# An antibody against a nematode EF-hand protein

How does an antibody grip a surface crowded with charges of both signs? The site on this EF-hand domain-containing protein from Chromadorea mixes acidic and basic side chains with glycine-containing loops, and polar groups buried there need partners to replace the water they lose.

Target sequence: MSHFTEADLKKIYDANDVDGNGLFDLAETKKAYAQLGAHAKHIDNFEAEFNKRAKDGHISFDDFKHFAVLQ

Starting antibody Fv: VH: QVQLQQSGAELAKPGASVNLSCKASGYTFTAWAMHWVKQRPGQGLEWIGYILPKDGKASYNQQFKDKATLTADKSSSTAYMQLSRLTYEDSSVYYCARRFYDRDIKAKTFDVWGTGTTVTVSS VL: DVLMTQIPLSLPVSLGDQASISCRSSQNLVDLDGKILLEWYLQKPGQSPKLLIYKASNRFSGVPDRFSGSGSGTDFTLKISRVEAEDLGVYYCFQDVEDPRTFGSGTKLEIK

Modelled complex:
Amino acid sequence: MSHFTEADLKKIYDANDVDGNGLFDLAETKKAYAQLGAHAKHIDNFEAEFNKRAKDGHISFDDFKHFAVLQ
Amino acid sequence: QVQLQQSGAELAKPGASVNLSCKASGYTFTAWAMHWVKQRPGQGLEWIGYILPKDGKASYNQQFKDKATLTADKSSSTAYMQLSRLTYEDSSVYYCARRFYDRDIKAKTFDVWGTGTTVTVSS
Amino acid sequence: DVLMTQIPLSLPVSLGDQASISCRSSQNLVDLDGKILLEWYLQKPGQSPKLLIYKASNRFSGVPDRFSGSGSGTDFTLKISRVEAEDLGVYYCFQDVEDPRTFGSGTKLEIK
């Protein structure tokens, strides 16, 4: 299995950025998180983790890094 | 060219309500939050809250929660703020401002502001 | 709530002077990733506010290099190396770390 890098994560992020604004709402975050497979961090309360980082109901790519295990 | 055009001046009596509009052009209206800011005559800026045009979800400064109601109409690219139960303290200029996220600089900013709407509450 | 205190409230200058405006926050303005969420805006007479500085020290596109922002923690400064007539107006700092978002009280830059 190849290493999962920040560039790999960015591809998933960009593919799920429907509006092209670089920001994810909760639903977009859940959808992208589900696509991480084995690279997803275990998160006990997904909405709480999202809300901890969100501004104006949205997170950025730098925030989304905290939802994945990177090499 | 990104622009936020606000509705014209409002003259209202105490106890009335007014609706202020902020029409966006030159960008995808649903892509970013729209914020509202109050400025009393000769005074500074107070943050009211924001609306997310994509789903209509709004969030408020607690001081304005019973005063302001934020809505958005995606079909006309227009954000609205209703001010209710007007008092003399509501006499102000009200601005809308786009909260833009620039991925290259990794920063959110109020990069575009509306023209402002003056509300005057007078008996 | 994060209190944003600006000093001075009024700053009379002659054209060509250096100007320095202070903004102090009641708490640290750093987010979870270490970014400083402090912005500076200028409102010229009769106009809407306009962005000058983001993340405490970065000039927004088109802002002259005579403007510089600095500071960390709770103490921030905006400097104008040589004041021009177009710089006159009211300067506001703004924090984006916590709701309610808050602006400083404003500093009016005006001619002596």
């Amino acid at each position: 299995m190849s290493h999962f890098t920040e560039a790999d994560l960015k591809k998933i992020y960009d593919a799920n950025d429907v509006d092209g604004n670089g920001l994810f709402d909760l639903a977009e975050t859940k959808k992208a998180y589900a696509q991480l497979g084995a690279h997803a961090k275990h998160i006990d309360n997904f909405e709480a983790e999202f809300n901890k980082r969100a501004k104006d109901g949205h997170i950025s790519f730098d925030d989304f890094k905290h939802f994945a295990v990177l090499q | 060219q990104v622009q936020l055009q606000q509705s014209g001046a409002e003259l209202a009596k105490p106890g009335a309500s007014v609706n202020l509009s902020c029409k966006a052009s030159g960008y995808t209206f649903t892509a970013w939050a729209m914020h509202w800011v109050k400025q009393r005559p000769g005074q500074g800026l107070e943050w009211i809250g924001y609306i997310l045009p994509k789903d209509g979800k709004a969030s408020y400064n607690q001081q304005f929660k019973d005063k302001a109601t934020l809505t958005a109409d995606k079909s006309s690219s227009t954000a609205y703020m209703q001010l209710s139960r007007l008092t003399y303290e509501d006499s102000s200029v009200y601005y809308c401002a786009r909260r833009f996220y620039d991925r290259d600089i990794k920063a959110k900013t109020f990069d575009v502001w509306g023209t402002g709407t003056t509300v005057t509450v007078s008996s | 709530d994060v209190l944003m205190t600006q000093i001075p409230l009024s700053l009379p200058v002659s054209l060509g002077d250096q100007a320095s405006i202070s903004c102090r926050s009641s708490q640290n303005l750093v987010d979870l990733d270490g970014k400083i969420l402090l912005e500076w805006y200028l409102q010229k007479p009769g106009q809407s506010p306009k962005l000058l500085i983001y993340k405490a020290s970065n000039r927004f596109s088109g802002v002259p290099d005579r403007f510089s922002g600095s500071g960390s923690g709770t103490d921030f400064t905006l400097k104008i190396s040589r004041v021009e007539a177009e710089d006159l107006g009211v300067y506001y700092c703004f924090q984006d770390v916590e709701d309610p978002r808050t602006f400083g009280s404003g500093t009016k830059l005006e001619i002596k």

Numbering is sequential along each chain. All structures and affinity outcomes here are predictions from modeled interfaces, with nothing measured. Each variant is built on and compared with the template, the best design at that point.

## The heavy chain and the target's loops

Q: Heavy-chain L52 rests against target D56 and H58, while light-chain E98 grazes target K55. What happens with L to D at heavy-chain position 52 and E to P at light-chain position 98?

A: The pair is expected to reduce affinity. D52 only brushes target H58, and P98 makes no lasting contact. Trading a nonpolar cover for an acid near target D56 is a plausible cost, though the proline may contribute.

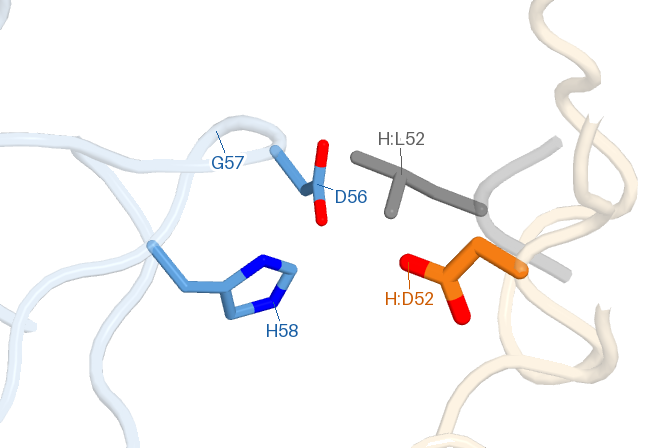
Heavy-chain L to D at position 52 near target D56, G57 and H58, with the old side chain gray, the new one orange and target residues blue. Throughout, dashed lines are the polar contacts of just the one model drawn; the text follows the consensus of the predictions, so the two can differ.

Q: Heavy-chain R99 lies just within reach of target D56. What does R to F at position 99 do?

A: A large drop in affinity is predicted. F99 sits against target D56, but heavy-chain K108 and light-chain V97 lose their hydrogen bonds to target K55. Heavy-chain K108 also leaves target L23, and heavy-chain R103 approaches the like-charged target K10. The ring probably displaces its neighbors while removing positive charge near an acid.

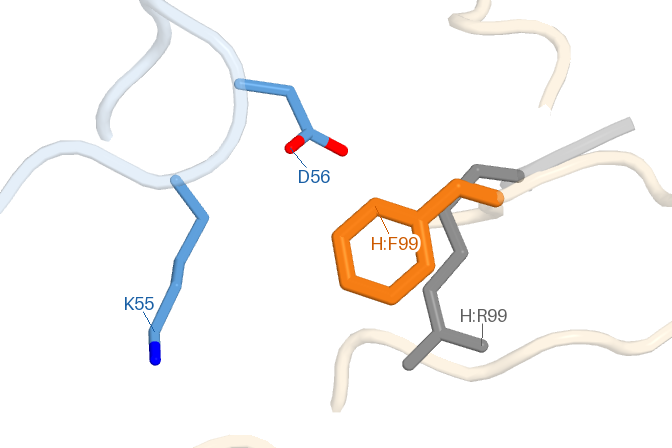
Heavy-chain R to F at position 99, with target K55 and D56.

Q: Heavy-chain A31 hydrogen-bonds through its backbone to target N21, and heavy-chain Y50 lies against target D56. How do A to L at position 31 and Y to H at position 50 fare?

A: Together they are expected to reduce affinity. L31 keeps the backbone bond and adds contact with target D19 and N21, while H50 still meets target D56. The contacts offer no clear explanation.

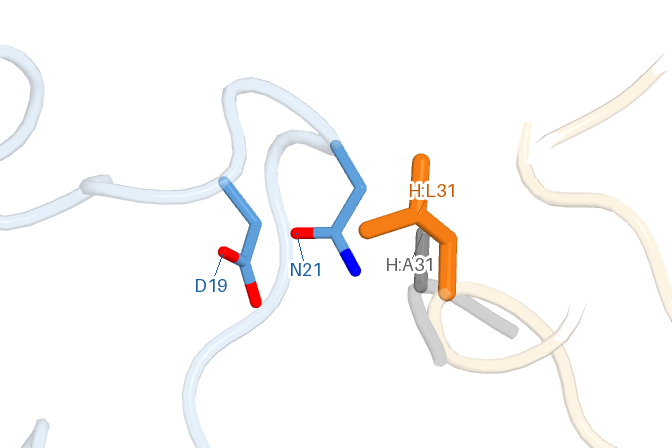
Heavy-chain A to L at position 31, with target D19 and N21.

## The light-chain loops

Q: Light-chain F60, in CDR-L2, has no persistent contact with the target. What follows from F to A at position 60?

A: This substitution is expected to enhance affinity, and it enters the template. A60 makes no steady contact either, so any benefit is presumably indirect, perhaps through how nearby loops settle.

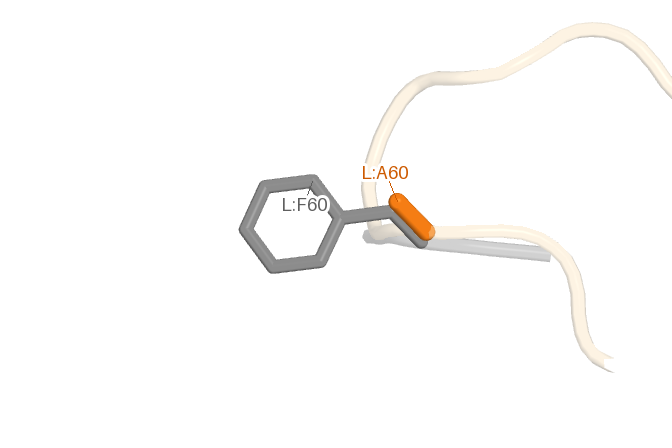
Light-chain F to A at position 60, with no target residue close enough to draw.

Q: Light-chain D33 hydrogen-bonds to target H66 and sits near the like-charged target D63, while light-chain R101 forms a salt bridge with target D56. What about D to E at position 33 with R to K at position 101?

A: Predicted affinity falls sharply. Both new residues keep their predecessors' contacts, but the surroundings of target D56 shift: heavy-chain A33 loses touch with it, heavy-chain K108 bridges to it, and acidic light-chain D96 comes close. Side-chain geometry seems to matter beyond charge, although either substitution could be responsible.

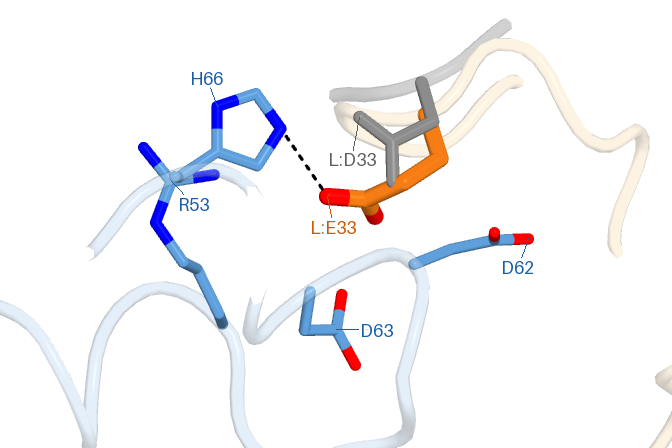
Light-chain D to E at position 33, with target R53, D62, D63 and H66.

## CDR-H3 and the residues around target D56

Q: Heavy-chain R103 forms a salt bridge with target D17, hydrogen-bonds to the backbone of target G20 and touches target G22. What is the effect of R to M at position 103?

A: Affinity is expected to stay about the same, and the template keeps arginine. M103 lies along target N21 and G22 without the polar bonds. Those bonds may barely repay the cost of stripping water from arginine.

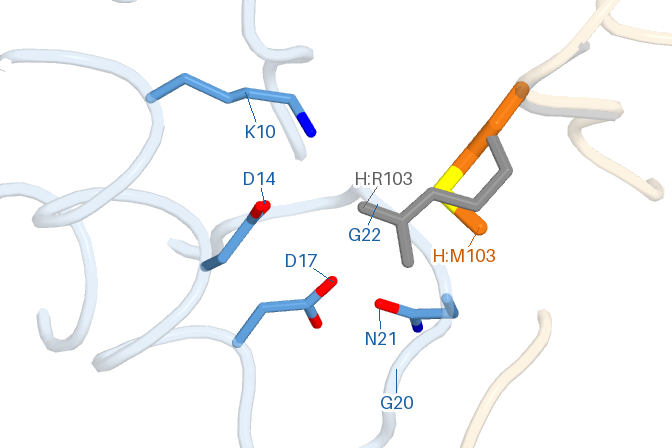
Heavy-chain R to M at position 103, with target residues including D17, G20, N21 and G22.

Q: Heavy-chain Y50 flanks target D56. How does Y to R at position 50 turn out?

A: It is expected to reduce affinity greatly, and the model finds no reliable binding arrangement. Arginine might seem a natural partner for aspartate, but light-chain R101 already fills that role. Tyrosine probably supplies a shape that a flexible cation cannot.

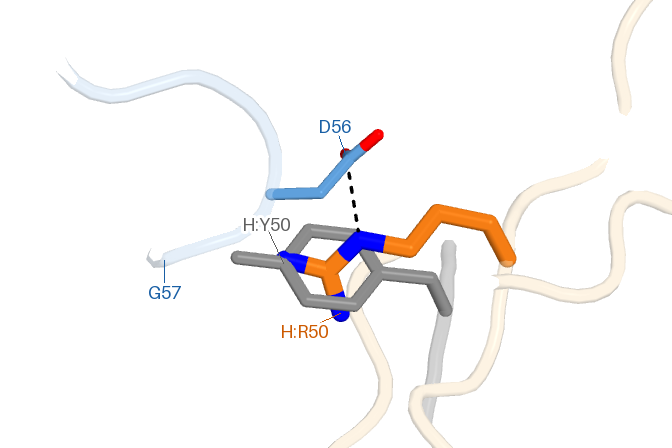
Heavy-chain Y to R at position 50, with target D56 and G57.

Q: Heavy-chain Y101 spreads across target G22, L23 and S60, while heavy-chain Y50 meets target D56. What comes of Y to Q at position 50 with Y to K at position 101?

A: The predicted loss of affinity is severe. The complex is too uncertain for new contacts to be read. Both substitutions remove broad aromatic surfaces, and their costs cannot be separated.

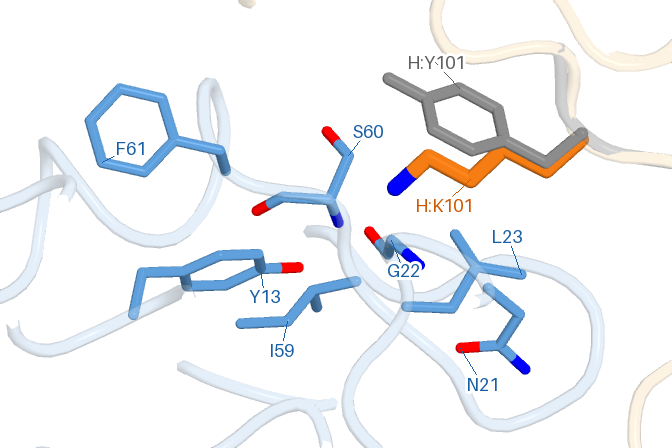
Heavy-chain Y to K at position 101, laid onto the template's pose, with target residues including G22, L23 and S60.

Q: Light-chain L32 leans on target K52 and R53. What if L to H at light-chain position 32 accompanies Y to K at heavy-chain position 101, the tyrosine covering target G22, L23 and S60?

A: Much weaker binding is predicted, again without a dependable pose. The lysine shared with the previous variant is a suspect, but histidine may also suit the hydrocarbon stems of target K52 and R53 less well than leucine.

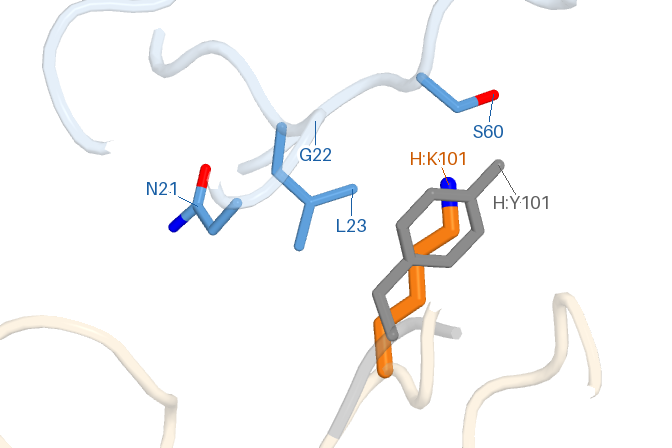
Heavy-chain Y to K at position 101, with target N21, G22, L23 and S60.

Q: Heavy-chain L52 covers target D56 and H58, and light-chain R101 pairs with that same aspartate. What results from L to D at heavy-chain position 52 and R to Q at light-chain position 101?

A: This variant is expected to reduce affinity steeply, and its placement on the target is unresolved. Removing the aspartate's positive partner while adding an acid nearby probably leaves its charge poorly compensated.

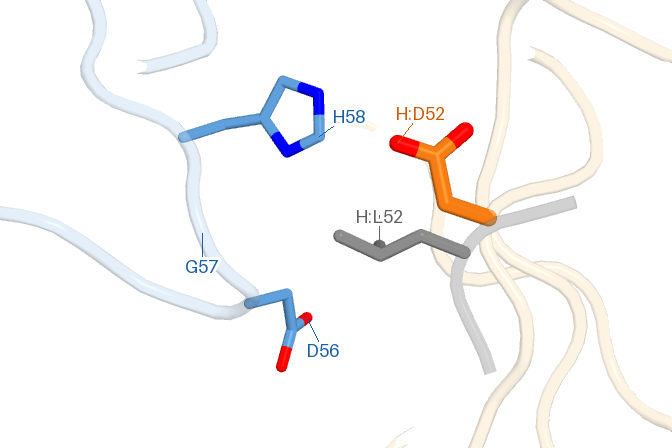
Heavy-chain L to D at position 52, with target D56, G57 and H58.

Q: Heavy-chain Y101 and R103 both touch target G22, with the tyrosine also reaching target L23 and S60, and the arginine target D17 and G20. How do Y to H at position 101 and R to L at position 103 compare?

A: Affinity is predicted to drop substantially. H101 keeps target L23 and S60, and L103 meets target N21, but neither covers target G22. Heavy-chain K106 loses its salt bridge to target D62, and heavy-chain W32 leaves target L23. Although light-chain D96 gains a backbone hydrogen bond to target K55, CDR-H3 appears less well seated.

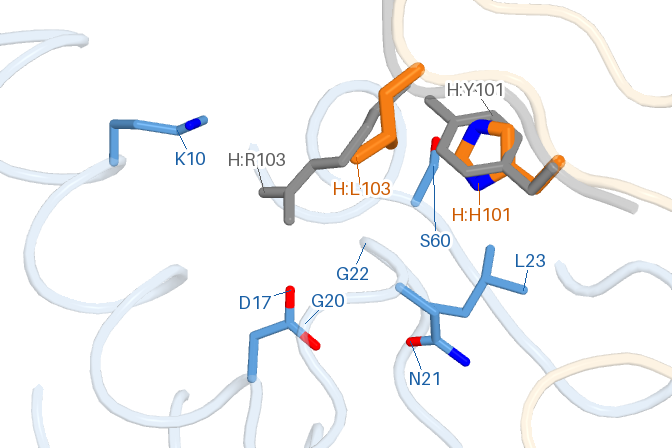
Heavy-chain Y to H at position 101 and R to L at position 103, with target residues including N21, G22, L23 and S60.

Q: Heavy-chain Y101 contacts target G22, L23 and S60, and light-chain D33 bonds to target H66 beside target D63. What happens with Y to S at heavy-chain position 101 and D to S at light-chain position 33?

A: The pair is expected to reduce affinity markedly, and no trustworthy complex emerges. Any relief of repulsion from target D63 is apparently outweighed, perhaps because serine cannot fill the tyrosine's space.

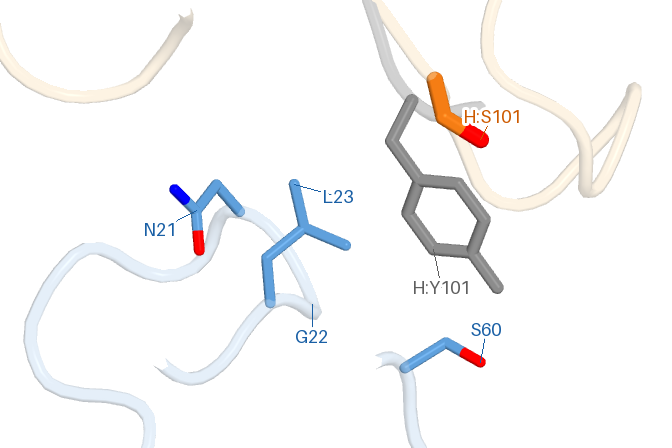
Heavy-chain Y to S at position 101, laid onto the template's pose, with target N21, G22, L23 and S60.

## The loops facing target N21 and K55

Q: Heavy-chain K108 touches target L23 and hydrogen-bonds to the backbone of target K55, while heavy-chain R103 engages target D17, G20 and G22. What about R to M at position 103 with K to L at position 108?

A: These substitutions are expected to enhance affinity, and both join the template. M103 touches target G22, L108 nestles against target K55, and light-chain D96 gains a backbone hydrogen bond to that lysine. Since methionine alone makes little predicted difference, the leucine probably drives the gain, at least in this pairing. It puts a nonpolar surface beside the target lysine in place of a like charge.

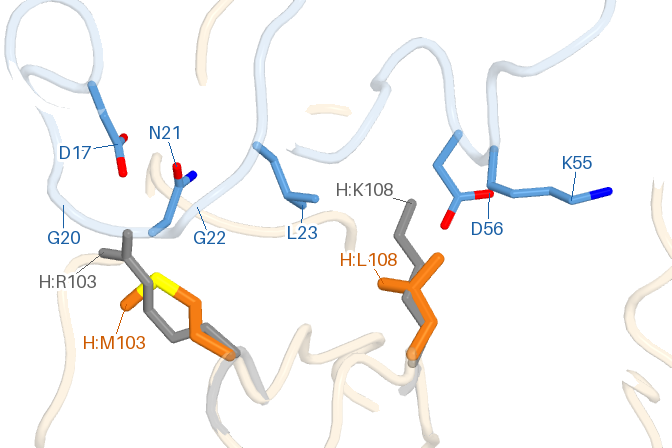
Heavy-chain R to M at position 103 and K to L at position 108, with target residues including G22, L23 and K55.

Q: Heavy-chain A31 now both touches and hydrogen-bonds to target N21, and heavy-chain L52 still meets target D56 and H58. What do A to S at position 31 and L to E at position 52 bring?

A: Lower affinity is predicted. S31 retains only the backbone bond, while E52 keeps the leucine's partners. As with aspartate here, an acid beside target D56 is a likely liability, though it is never tested alone.

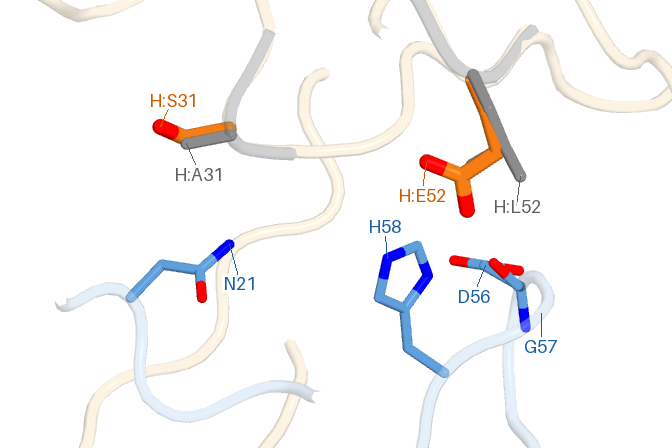
Heavy-chain L to E at position 52 and A to S at position 31, with target N21, D56, G57 and H58.

Q: Light-chain R101 is salt-bridged to target D56. What is the outcome of R to D at position 101?

A: The substitution is expected to reduce affinity drastically. D101 sets one negative charge against another, and light-chain D96 loses its bond to target K55. A salt bridge gained between heavy-chain K54 and target D19 apparently cannot compensate. This lone substitution supports a direct role for the arginine.

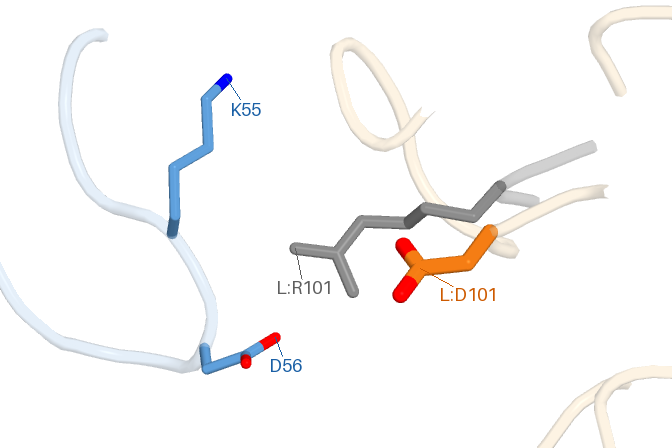
Light-chain R to D at position 101, with target K55 and D56.

Q: Heavy-chain Y101 spans target G22, L23 and S60, and heavy-chain L108 adjoins target K55. How do Y to L at position 101 and L to I at position 108 perform?

A: Predicted affinity declines. L101 holds target G22 and L23 but misses S60, I108 leaves target K55 and only skims L23, and heavy-chain M103 slips off target G22. Nonpolar character alone seems insufficient without the matching reach and branching.

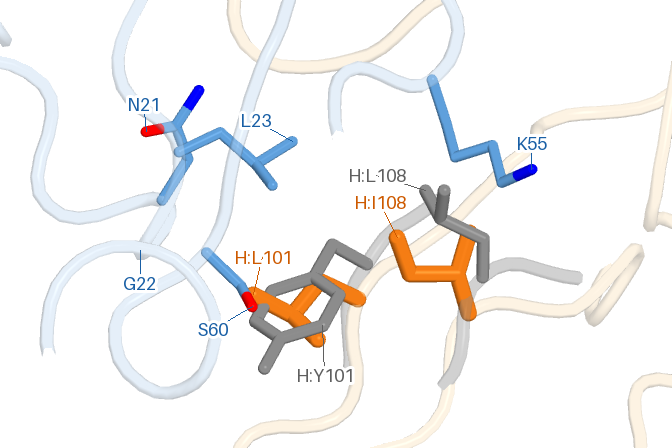
Heavy-chain Y to L at position 101 and L to I at position 108, with target residues including G22, L23, K55 and S60.

Q: Heavy-chain W32 now touches only target N21, and heavy-chain D104 has no stable target contact. What follows from W to F at position 32 and D to S at position 104?

A: The variant is expected to enhance affinity and becomes the template. F32 reaches both target N21 and L23, while S104 makes no lasting contact. The smaller ring may fit better, or removing the acid may help indirectly.

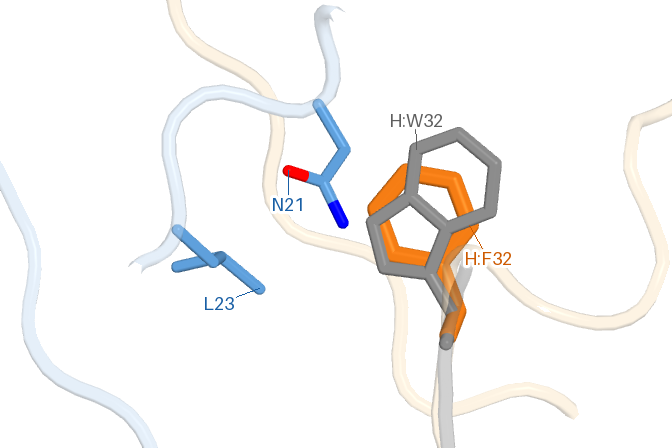
Heavy-chain W to F at position 32, with target N21 and L23.

## What the target asks of a binder

The best design overall carries light-chain A60 and heavy-chain F32, M103, S104 and L108. Its interface is modeled with confidence, and its predicted affinity is far above that of the starting antibody.

Final sequence: VH: QVQLQQSGAELAKPGASVNLSCKASGYTFTAFAMHWVKQRPGQGLEWIGYILPKDGKASYNQQFKDKATLTADKSSSTAYMQLSRLTYEDSSVYYCARRFYDMSIKALTFDVWGTGTTVTVSS VL: DVLMTQIPLSLPVSLGDQASISCRSSQNLVDLDGKILLEWYLQKPGQSPKLLIYKASNRASGVPDRFSGSGSGTDFTLKISRVEAEDLGVYYCFQDVEDPRTFGSGTKLEIK

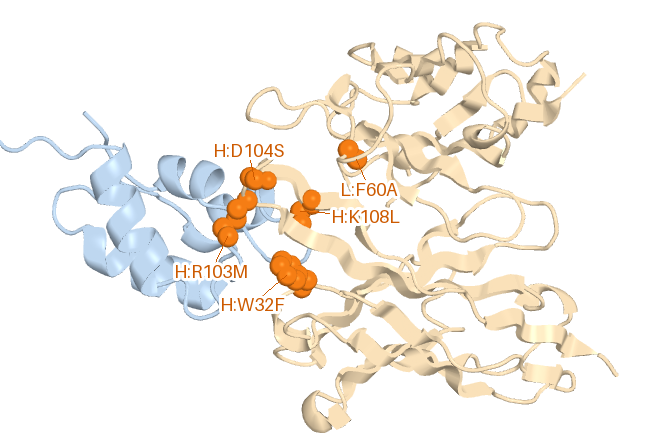
The whole final complex, with the target pale blue, the binder pale orange and side chains that differ from the start as orange spheres.

Around target D56, the predictions favor arginine at light-chain position 101, tyrosine at heavy-chain position 50 and leucine at heavy-chain position 52, alongside a hydrogen bond from heavy-chain H35. Target K55 suits leucine at heavy-chain position 108, with backbone bonds from light-chain D96 and V97.

Over target N21, G22 and L23, they favor broad, uncharged side chains: heavy-chain Y101, which also reaches target S60, and F32, with M103 tolerated. Every variant replacing that tyrosine has lower predicted affinity, though each carries a second substitution. Salt bridges from heavy-chain K54 to target D25 and E28, and from heavy-chain K106 to target D62, persist but are not tested directly.

The predictions argue against acids near target D56, a phenylalanine at heavy-chain position 99 and an arginine at heavy-chain position 50. Here, neither a complementary charge nor an extra contact is expected to help unless the side chain also fits.